A binder for this site on a bacterial putative nucleotidyltransferase has to satisfy several kinds of chemistry at once. An exposed strand offers backbone hydrogen bonds between hydrophobic side chains, the helix beside it mixes tryptophans with basic residues, and acidic residues lie nearby. Here an antibody Fv was fitted to that surface, with each variant built on the best design so far, called the parent. All the structures and binding outcomes were computed, not measured.

Target sequence: MTETQDTIGSILEDIVKAIVAASDPDRIILFGSAARGDTGSDSDVDLLVVEKESSFQGGSRWSESSRIRKALWRFPVPIDVLLFTPEEIEKWKDSTNHVIARSMREGRVLYDRP

Starting Fv: VH: QVQLVQSGAEVKKPGSSVKVSCKASGGSISTFIISWVRQAPGQGLEWMGWIFPLFGATNYAQKFQGRVIITADESSNTAYMELNSLKSEDTAVYYCAKNGGFASYDDIIIFAEIIYIWGQGTMVTVSS VL: DIVLTQTPLSLPVSLGDQASISCRSSQSLEDDDGLTGLHWYLQKPGQSPKLLIYKVSNRFSGVPDRFSGSGSGTDFTLKISRVEAEDLGVYFCSQSLLGSPITFGAGTKLELK

Predicted complex (target, then binder):
Amino acid sequence: MTETQDTIGSILEDIVKAIVAASDPDRIILFGSAARGDTGSDSDVDLLVVEKESSFQGGSRWSESSRIRKALWRFPVPIDVLLFTPEEIEKWKDSTNHVIARSMREGRVLYDRP
Amino acid sequence: QVQLVQSGAEVKKPGSSVKVSCKASGGSISTFIISWVRQAPGQGLEWMGWIFPLFGATNYAQKFQGRVIITADESSNTAYMELNSLKSEDTAVYYCAKNGGFASYDDIIIFAEIIYIWGQGTMVTVSS
Amino acid sequence: DIVLTQTPLSLPVSLGDQASISCRSSQSLEDDDGLTGLHWYLQKPGQSPKLLIYKVSNRFSGVPDRFSGSGSGTDFTLKISRVEAEDLGVYFCSQSLLGSPITFGAGTKLELK
Repeated sequence: MTETQDTIGSILEDIVKAIVAASDPDRIILFGSAARGDTGSDSDVDLLVVEKESSFQGGSRWSESSRIRKALWRFPVPIDVLLFTPEEIEKWKDSTNHVIARSMREGRVLYDRP
Repeated sequence: QVQLVQSGAEVKKPGSSVKVSCKASGGSISTFIISWVRQAPGQGLEWMGWIFPLFGATNYAQKFQGRVIITADESSNTAYMELNSLKSEDTAVYYCAKNGGFASYDDIIIFAEIIYIWGQGTMVTVSS
Repeated sequence: DIVLTQTPLSLPVSLGDQASISCRSSQSLEDDDGLTGLHWYLQKPGQSPKLLIYKVSNRFSGVPDRFSGSGSGTDFTLKISRVEAEDLGVYFCSQSLLGSPITFGAGTKLELK
């Protein structure tokens, strides 16, 4: 590798900007193996995107999902996205073992609506 | 980081069934899109279907519809592929593999795209 | 189902050669968003396939820069600028067009002359 620092951490900032530009999320959370490790050579990016249904442009989850997918297509790492509304997050908040509850507790918050 | 470890080789008679397991580590299988892909000896790769356990969603290739059942057990972090009514042409190595993709809950939108993590494969031999 | 036709099926090389593998799709792999899900895998003898190139031209983690992918529509190419011994094996293209089952090409065996 040349002197260029091509780390997952520097790409994460650009990924967040792309999602926020393409949609109107309340929160973006990095979870999975990347969230448990520091930035580095880990190539997996697992994102939980929380966005109100009222914020979906065109009123369609399909359209919003497609817009986010398109915004992320050009990044040179695999990016896995789970898109949830705040109401959907609430459905499982009482389960201490649910994977989404665990992601909310243990994940790294990359974006939080000001 | 994410690893998929499969159950051992099996020898089966025609007409029977096989159930291959795929144990995940380095993440929760609930958030994985898990594909099953097979490879007959000396031949190419054939996608059989996927499961996304968090939404309870499956998608099967038409060729295997009615013969394949893909399931997952979140408590053991394990996916399973069961193939029924075995024939000699089902002799193959069976792989589980993790897709990358996009999933959204309420309308069950799943974009299953890149297969990028593969199990070690399970040889299933069907012979009389 | 979308058929992927790979050529050649066998590609004998000497170490240090440039190698080029073609994958042709029975229909355009560009989806309604203008995105193309065409990927390349390498399966070394006795091993599982491993992701090499995804989304036409992106190298997966740990893949050397001597590997490159290109193409659009129905025609795609994988190139290896200088073949090394560790590159020998079978190369598969694969497509993930939304709304269609995932399919693979028949494979191209890269082998020593």

Heavy and light chain residues carry the prefixes H: and L:, and target residues have none. Numbering runs sequentially along each chain. In the starting model, CDR-H3 paired with the target strand at V81 and L83, while the light chain lay around R69, W73 and P78.

The first variant changed T to I at position H:31 and G to S at position H:100, and it ranked higher than the starting design. In CDR-H1, the isoleucine met the same F31, L82 and V99 as the threonine had, but brought an all-hydrocarbon side chain to that greasy patch. The serine in CDR-H3 only brushed P78, I79 and D80, where glycine had brushed D80. Elsewhere, L:S61 gained a hydrogen bond to the S41 backbone and H:Y116 lost one to D80. A better hydrophobic match is plausible, although neither substitution was tested alone. Both were carried forward.

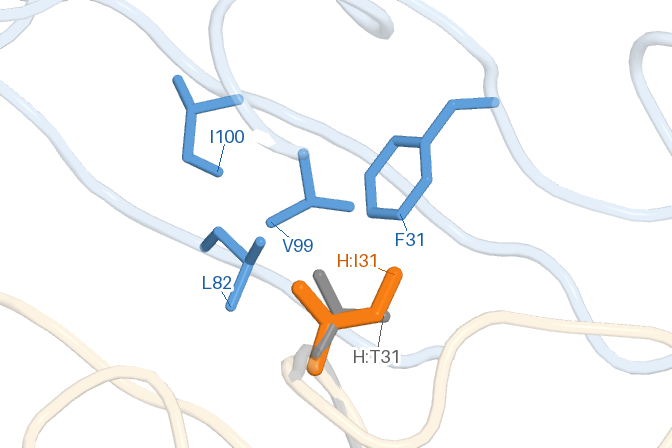
T to I at H:31 beside F31, L82, V99 and I100, with the old side chain gray, the new one orange and target residues blue. The close-ups each come from a single predicted structure, whose polar contacts are dashed; the discussion ignores those that don't recur across predictions.

Changing E to Y at position H:113 and F to M at position L:60 left the ranking about where it was. The tyrosine gave up a salt bridge with R69 and lay against R69 and W73 instead. The methionine in CDR-L2 did not keep the phenylalanine's contact with P78. New aromatic packing may have offset those losses, or the lost contacts may have mattered little. The parent was kept.

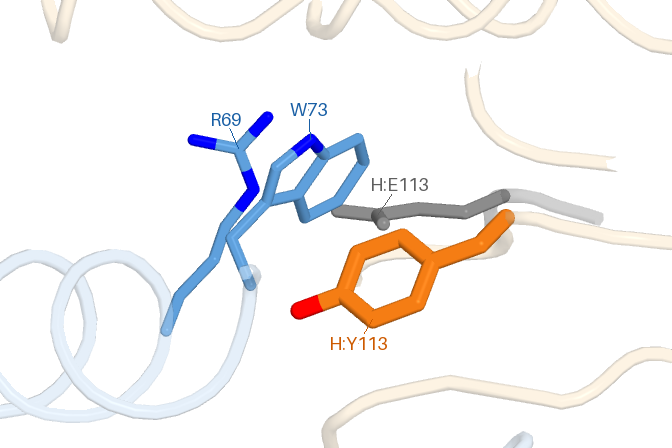
E to Y at H:113, shown with R69 and W73.

With L to G at position H:54 and D to G at position L:33, the Fv was less likely to bind, by the model. The CDR-H2 leucine had rested against I100, whereas glycine made a backbone hydrogen bond with V99. In CDR-L1, the aspartate's hydrogen bond to S66 disappeared and its contact with K70 became marginal. H:I31 also left L82 and met R102, suggesting a shifted pose. Stripping a hydrophobic side chain and an acid facing a basic helix probably cost more than the new contacts repaid. The pair was dropped.

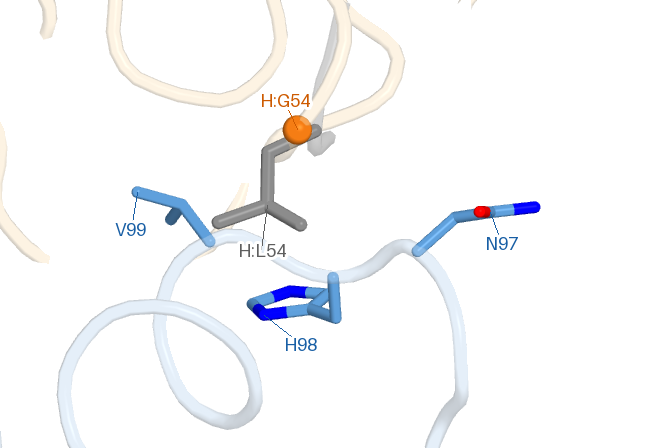
L to G at H:54 near N97, H98 and V99, with the old binder laid onto the new pose.

F to Y at position H:102 with I to T at position H:109 made no real difference to the ranking. The phenylalanine had sat among S65, I68, V81 and L83, between helix and strand. Tyrosine kept I68 and V81 but traded the others for R69. Threonine stayed against R61 and W62 while losing S65. Both CDR-H3 sites seemed to tolerate a hydroxyl, but the parent stood.

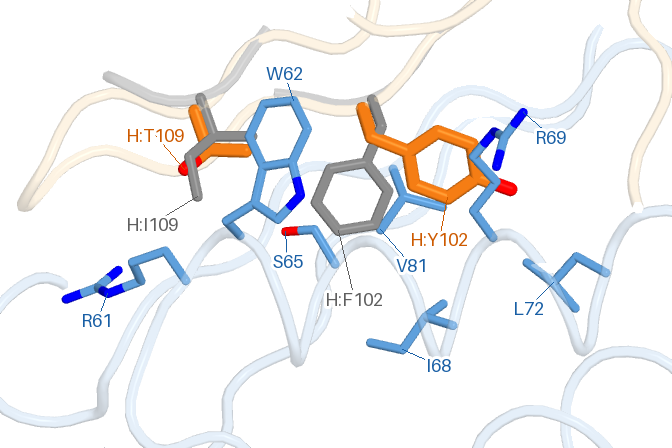
F to Y at H:102 and I to T at H:109, among R61, W62, S65, I68, R69, L72 and V81.

A variant with A to G at position H:103 and L to F at position L:35 ranked far lower and was discarded. The contacts at those positions did not explain the drop: glycine retained the backbone hydrogen bonds with V81 and L83, and phenylalanine still met K70 and W73. Nearby, H:F111 lost S65 and L:L98 lost R69. Glycine might have loosened the paired strand, or the larger ring might have disturbed the fit along the helix, but the two effects could not be separated.

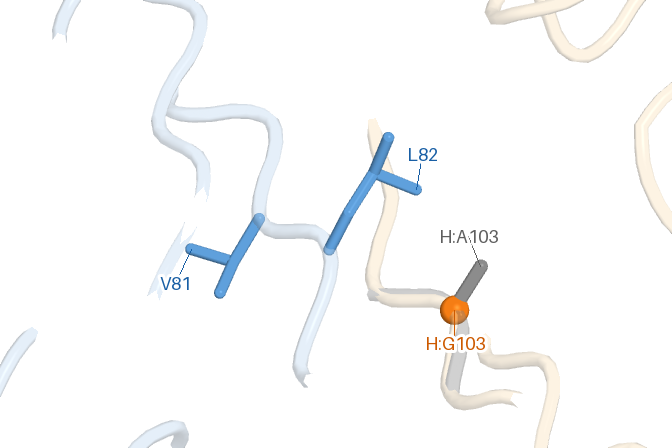
A to G at H:103, alongside V81 and L82.

After N to Q at position H:99 and Y to R at position H:116, the model found binding about as likely as before. Glutamine, like asparagine, only grazed D80. Arginine replaced the tyrosine's hydrogen bond to D44 with a salt bridge, kept the contact with P78 and reached the D42 backbone. The charge suited this acidic loop, but exposed salt bridges often gain little over the water they displace. Neither substitution was retained.

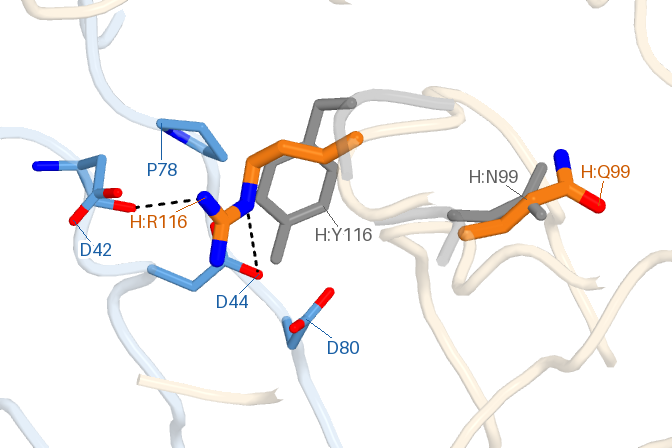
Y to R at H:116 and N to Q at H:99, with D42, D44, P78 and D80.

Substituting K to R at position H:98 and Y to H at position H:105 also produced a tie with the parent. Arginine extended the lysine's salt bridges with D44 and D80 to include D46. Histidine preserved the tyrosine's contacts with F84 and E88, along with its backbone hydrogen bond to R61. The existing residues apparently did these jobs adequately, and they stayed.

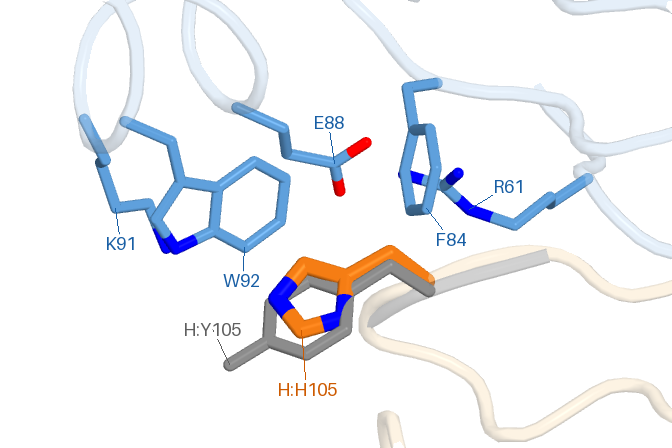
Y to H at H:105, surrounded by R61, F84, E88, K91 and W92.

The ranking held steady with G to L at position H:26 and D to G at position H:107. Leucine just reached R36, where the parent's glycine had no steady contact, and removing the aspartate ended a faint contact with R61. Both positions lay at the rim, which may explain the lack of effect. The parent was unchanged.

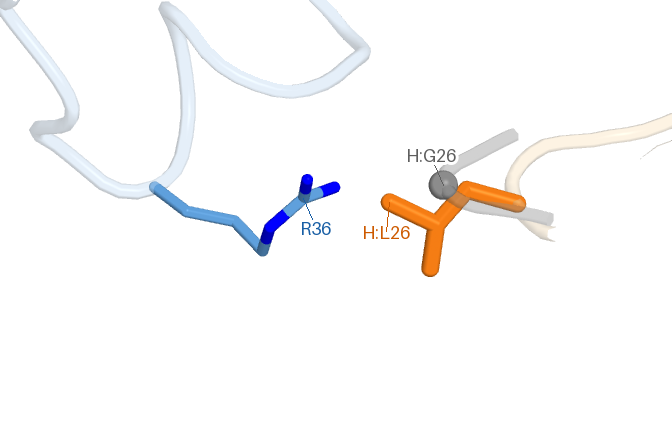
G to L at H:26, next to R36.

D to G at position H:106 together with I to V at position H:109 made the Fv more likely to bind, by the model. The aspartate had been close to the like charges of E53 and E88, whereas glycine only skimmed R61 and E88. Valine kept R61 and W62 and lost S65, as threonine had. Relief of charge repulsion was a reasonable explanation, though it was not isolated, and the preceding variant had eased H:D106 away from E88 without benefit. This design became the parent.

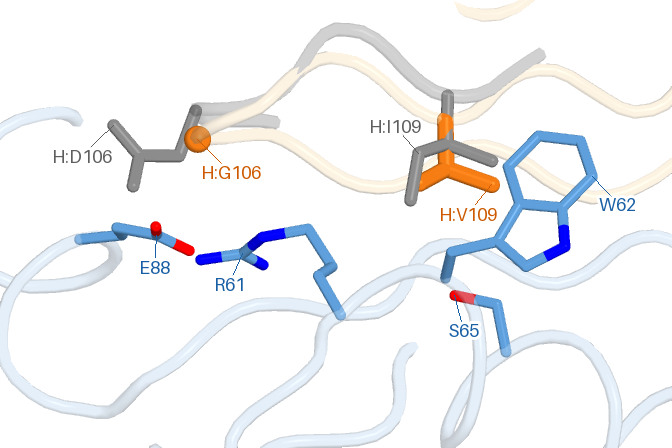
I to V at H:109 and D to G at H:106, near R61, W62, S65 and E88.

Against that parent, S to F at position H:104 with D to W at position H:107 ranked much lower. Serine had hydrogen bonded to R61 and the L83 backbone. Phenylalanine lost those bonds while contacting F56, R61 and L83, and tryptophan made only the same faint contact with R61 as the aspartate. So much bulk may have strained the loop beside its strand pairing. Both were rejected.

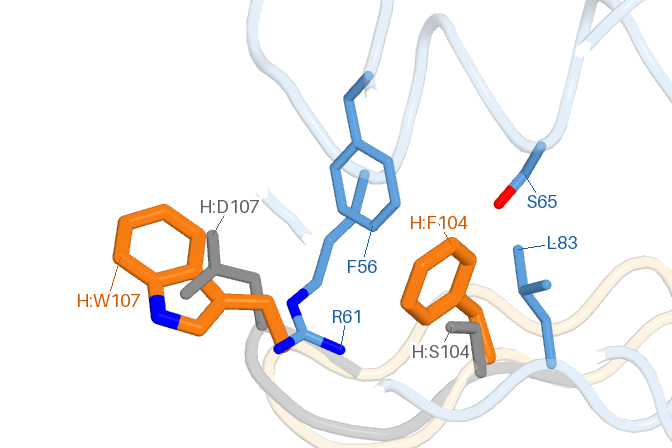
S to F at H:104 and D to W at H:107, with F56, R61, S65 and L83.

Pairing F to Y at position H:102 with S to A at position H:104 gave no clear change in rank. Tyrosine again settled against I68, R69 and V81. Alanine stayed in contact with R61 and L83 without the serine's hydrogen bonds. Those bonds therefore looked dispensable, making size the likelier problem in the previous variant. The parent remained.

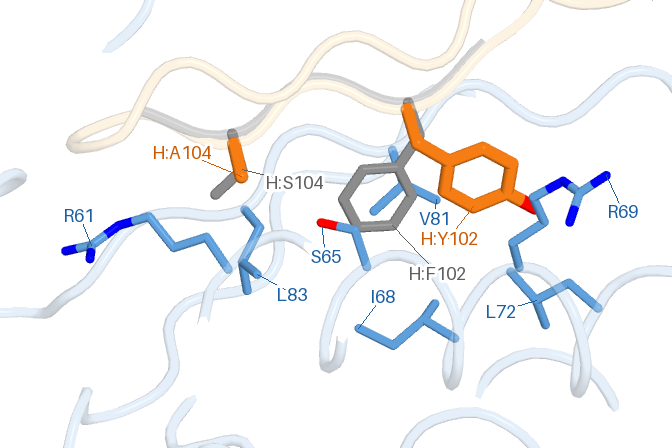
F to Y at H:102 and S to A at H:104, among R61, S65, I68, R69, L72, V81 and L83.

In CDR-L3, S to T at position L:96 and G to E at position L:99 left the predicted chance of binding much the same. Neither original residue had a steady target contact, and nor did the threonine. Glutamate reached W62, but an acid has little to offer an indole surface. The pair was set aside.

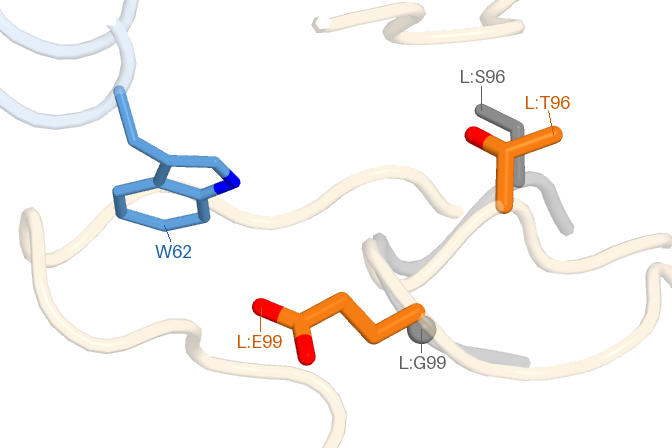
G to E at L:99 and S to T at L:96, shown with W62.

When F to Y at position H:102 accompanied G to E at position L:99, the variant ranked level with the parent. Tyrosine repeated its shift from S65 and L83 toward R69, and glutamate only grazed W62. Two apparently neutral substitutions did not add up to a gain, and neither was adopted.

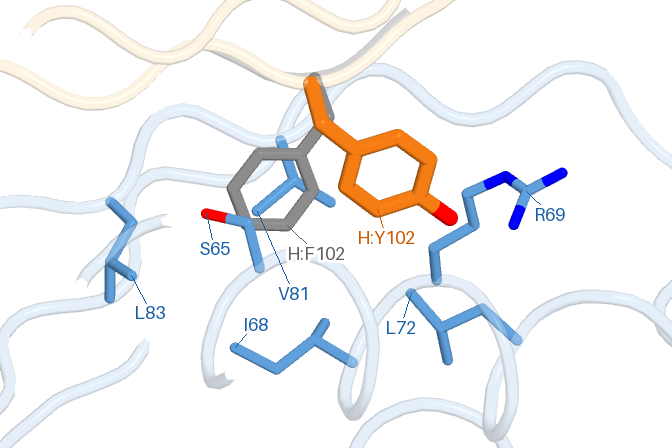
F to Y at H:102, with S65, I68, R69, L72, V81 and L83.

D to N at position H:107 combined with G to E at position L:99 neither raised nor lowered the rank appreciably. Asparagine kept the marginal contact with R61, and glutamate lay against W62. Elsewhere, H:E113 gained W73 and H:L54 lost W92. The charge at H:107 seemed unimportant, and the parent was retained.

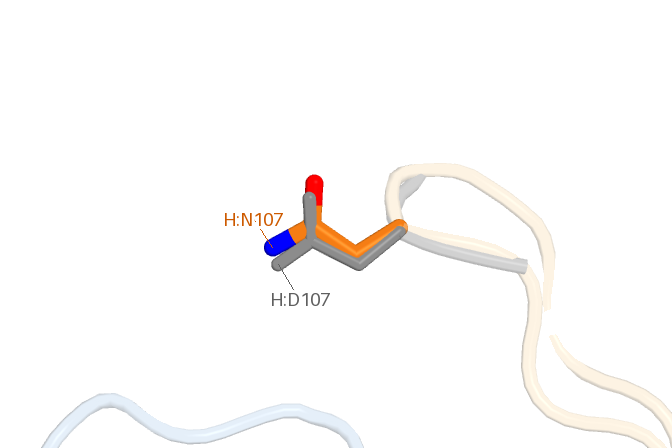
D to N at H:107, with no target residue close enough to be drawn.

By the model, S to A at position H:104 plus D to N at position H:107 was about as likely to bind as the parent. Alanine again gave up the serine's hydrogen bonds, asparagine remained at the edge of R61, and H:Y105 gained a backbone hydrogen bond with L83. These modest replacements were not kept, but they were tolerated at the very positions where large aromatics had fared badly.

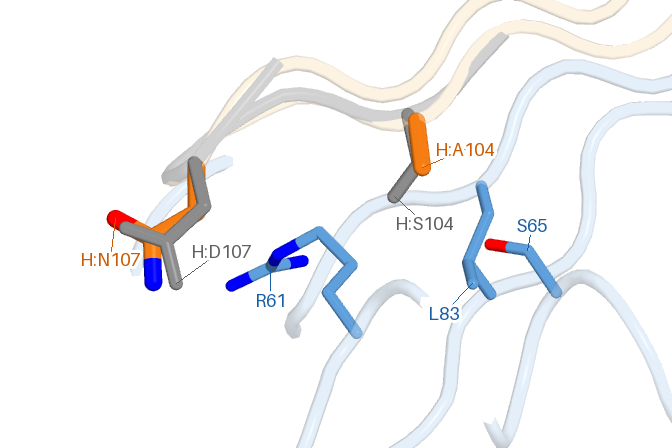
S to A at H:104 and D to N at H:107, near R61, S65 and L83.

The best design thus carried H:I31, H:S100, H:G106 and H:V109. It ranked higher than the start and had a confidently predicted interface.

Final Fv: VH: QVQLVQSGAEVKKPGSSVKVSCKASGGSISIFIISWVRQAPGQGLEWMGWIFPLFGATNYAQKFQGRVIITADESSNTAYMELNSLKSEDTAVYYCAKNSGFASYGDIVIFAEIIYIWGQGTMVTVSS VL: DIVLTQTPLSLPVSLGDQASISCRSSQSLEDDDGLTGLHWYLQKPGQSPKLLIYKVSNRFSGVPDRFSGSGSGTDFTLKISRVEAEDLGVYFCSQSLLGSPITFGAGTKLELK

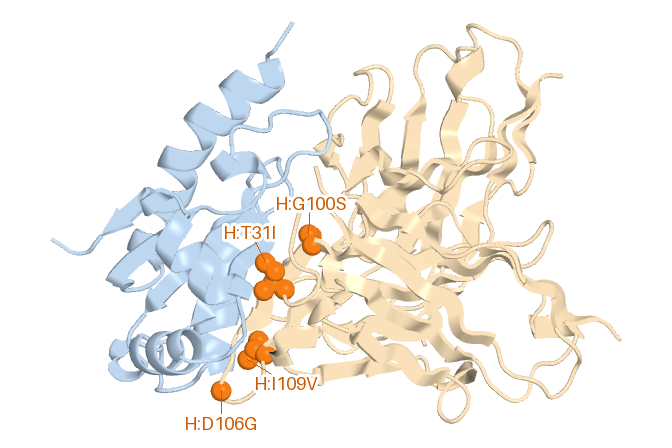
The whole final complex, with the target pale blue, the binder pale orange and side chains that differ from the start as orange spheres.

For this target, the predictions favor a CDR-H3 that pairs with V81 and L83 through the backbone of H:G101 and H:A103, with phenylalanine or tyrosine at H:102 and a small residue at H:104. They favor hydrophobic side chains at H:31 and H:54, and no acid at H:106 near E88, although each preference rests on paired substitutions. The best model also placed a base at H:98 against D44 and D80, an aromatic at H:105 against F84, and a compact branched residue at H:109 against W62. Along the helix, it used H:F111, L:L35 and acids around R69, including L:D31 and L:D33.

Extra salt bridges and rim contacts brought no predicted gain. The combinations to avoid are glycines at H:54 and L:33, glycine at H:103 with phenylalanine at L:35, and large aromatics at H:104 and H:107.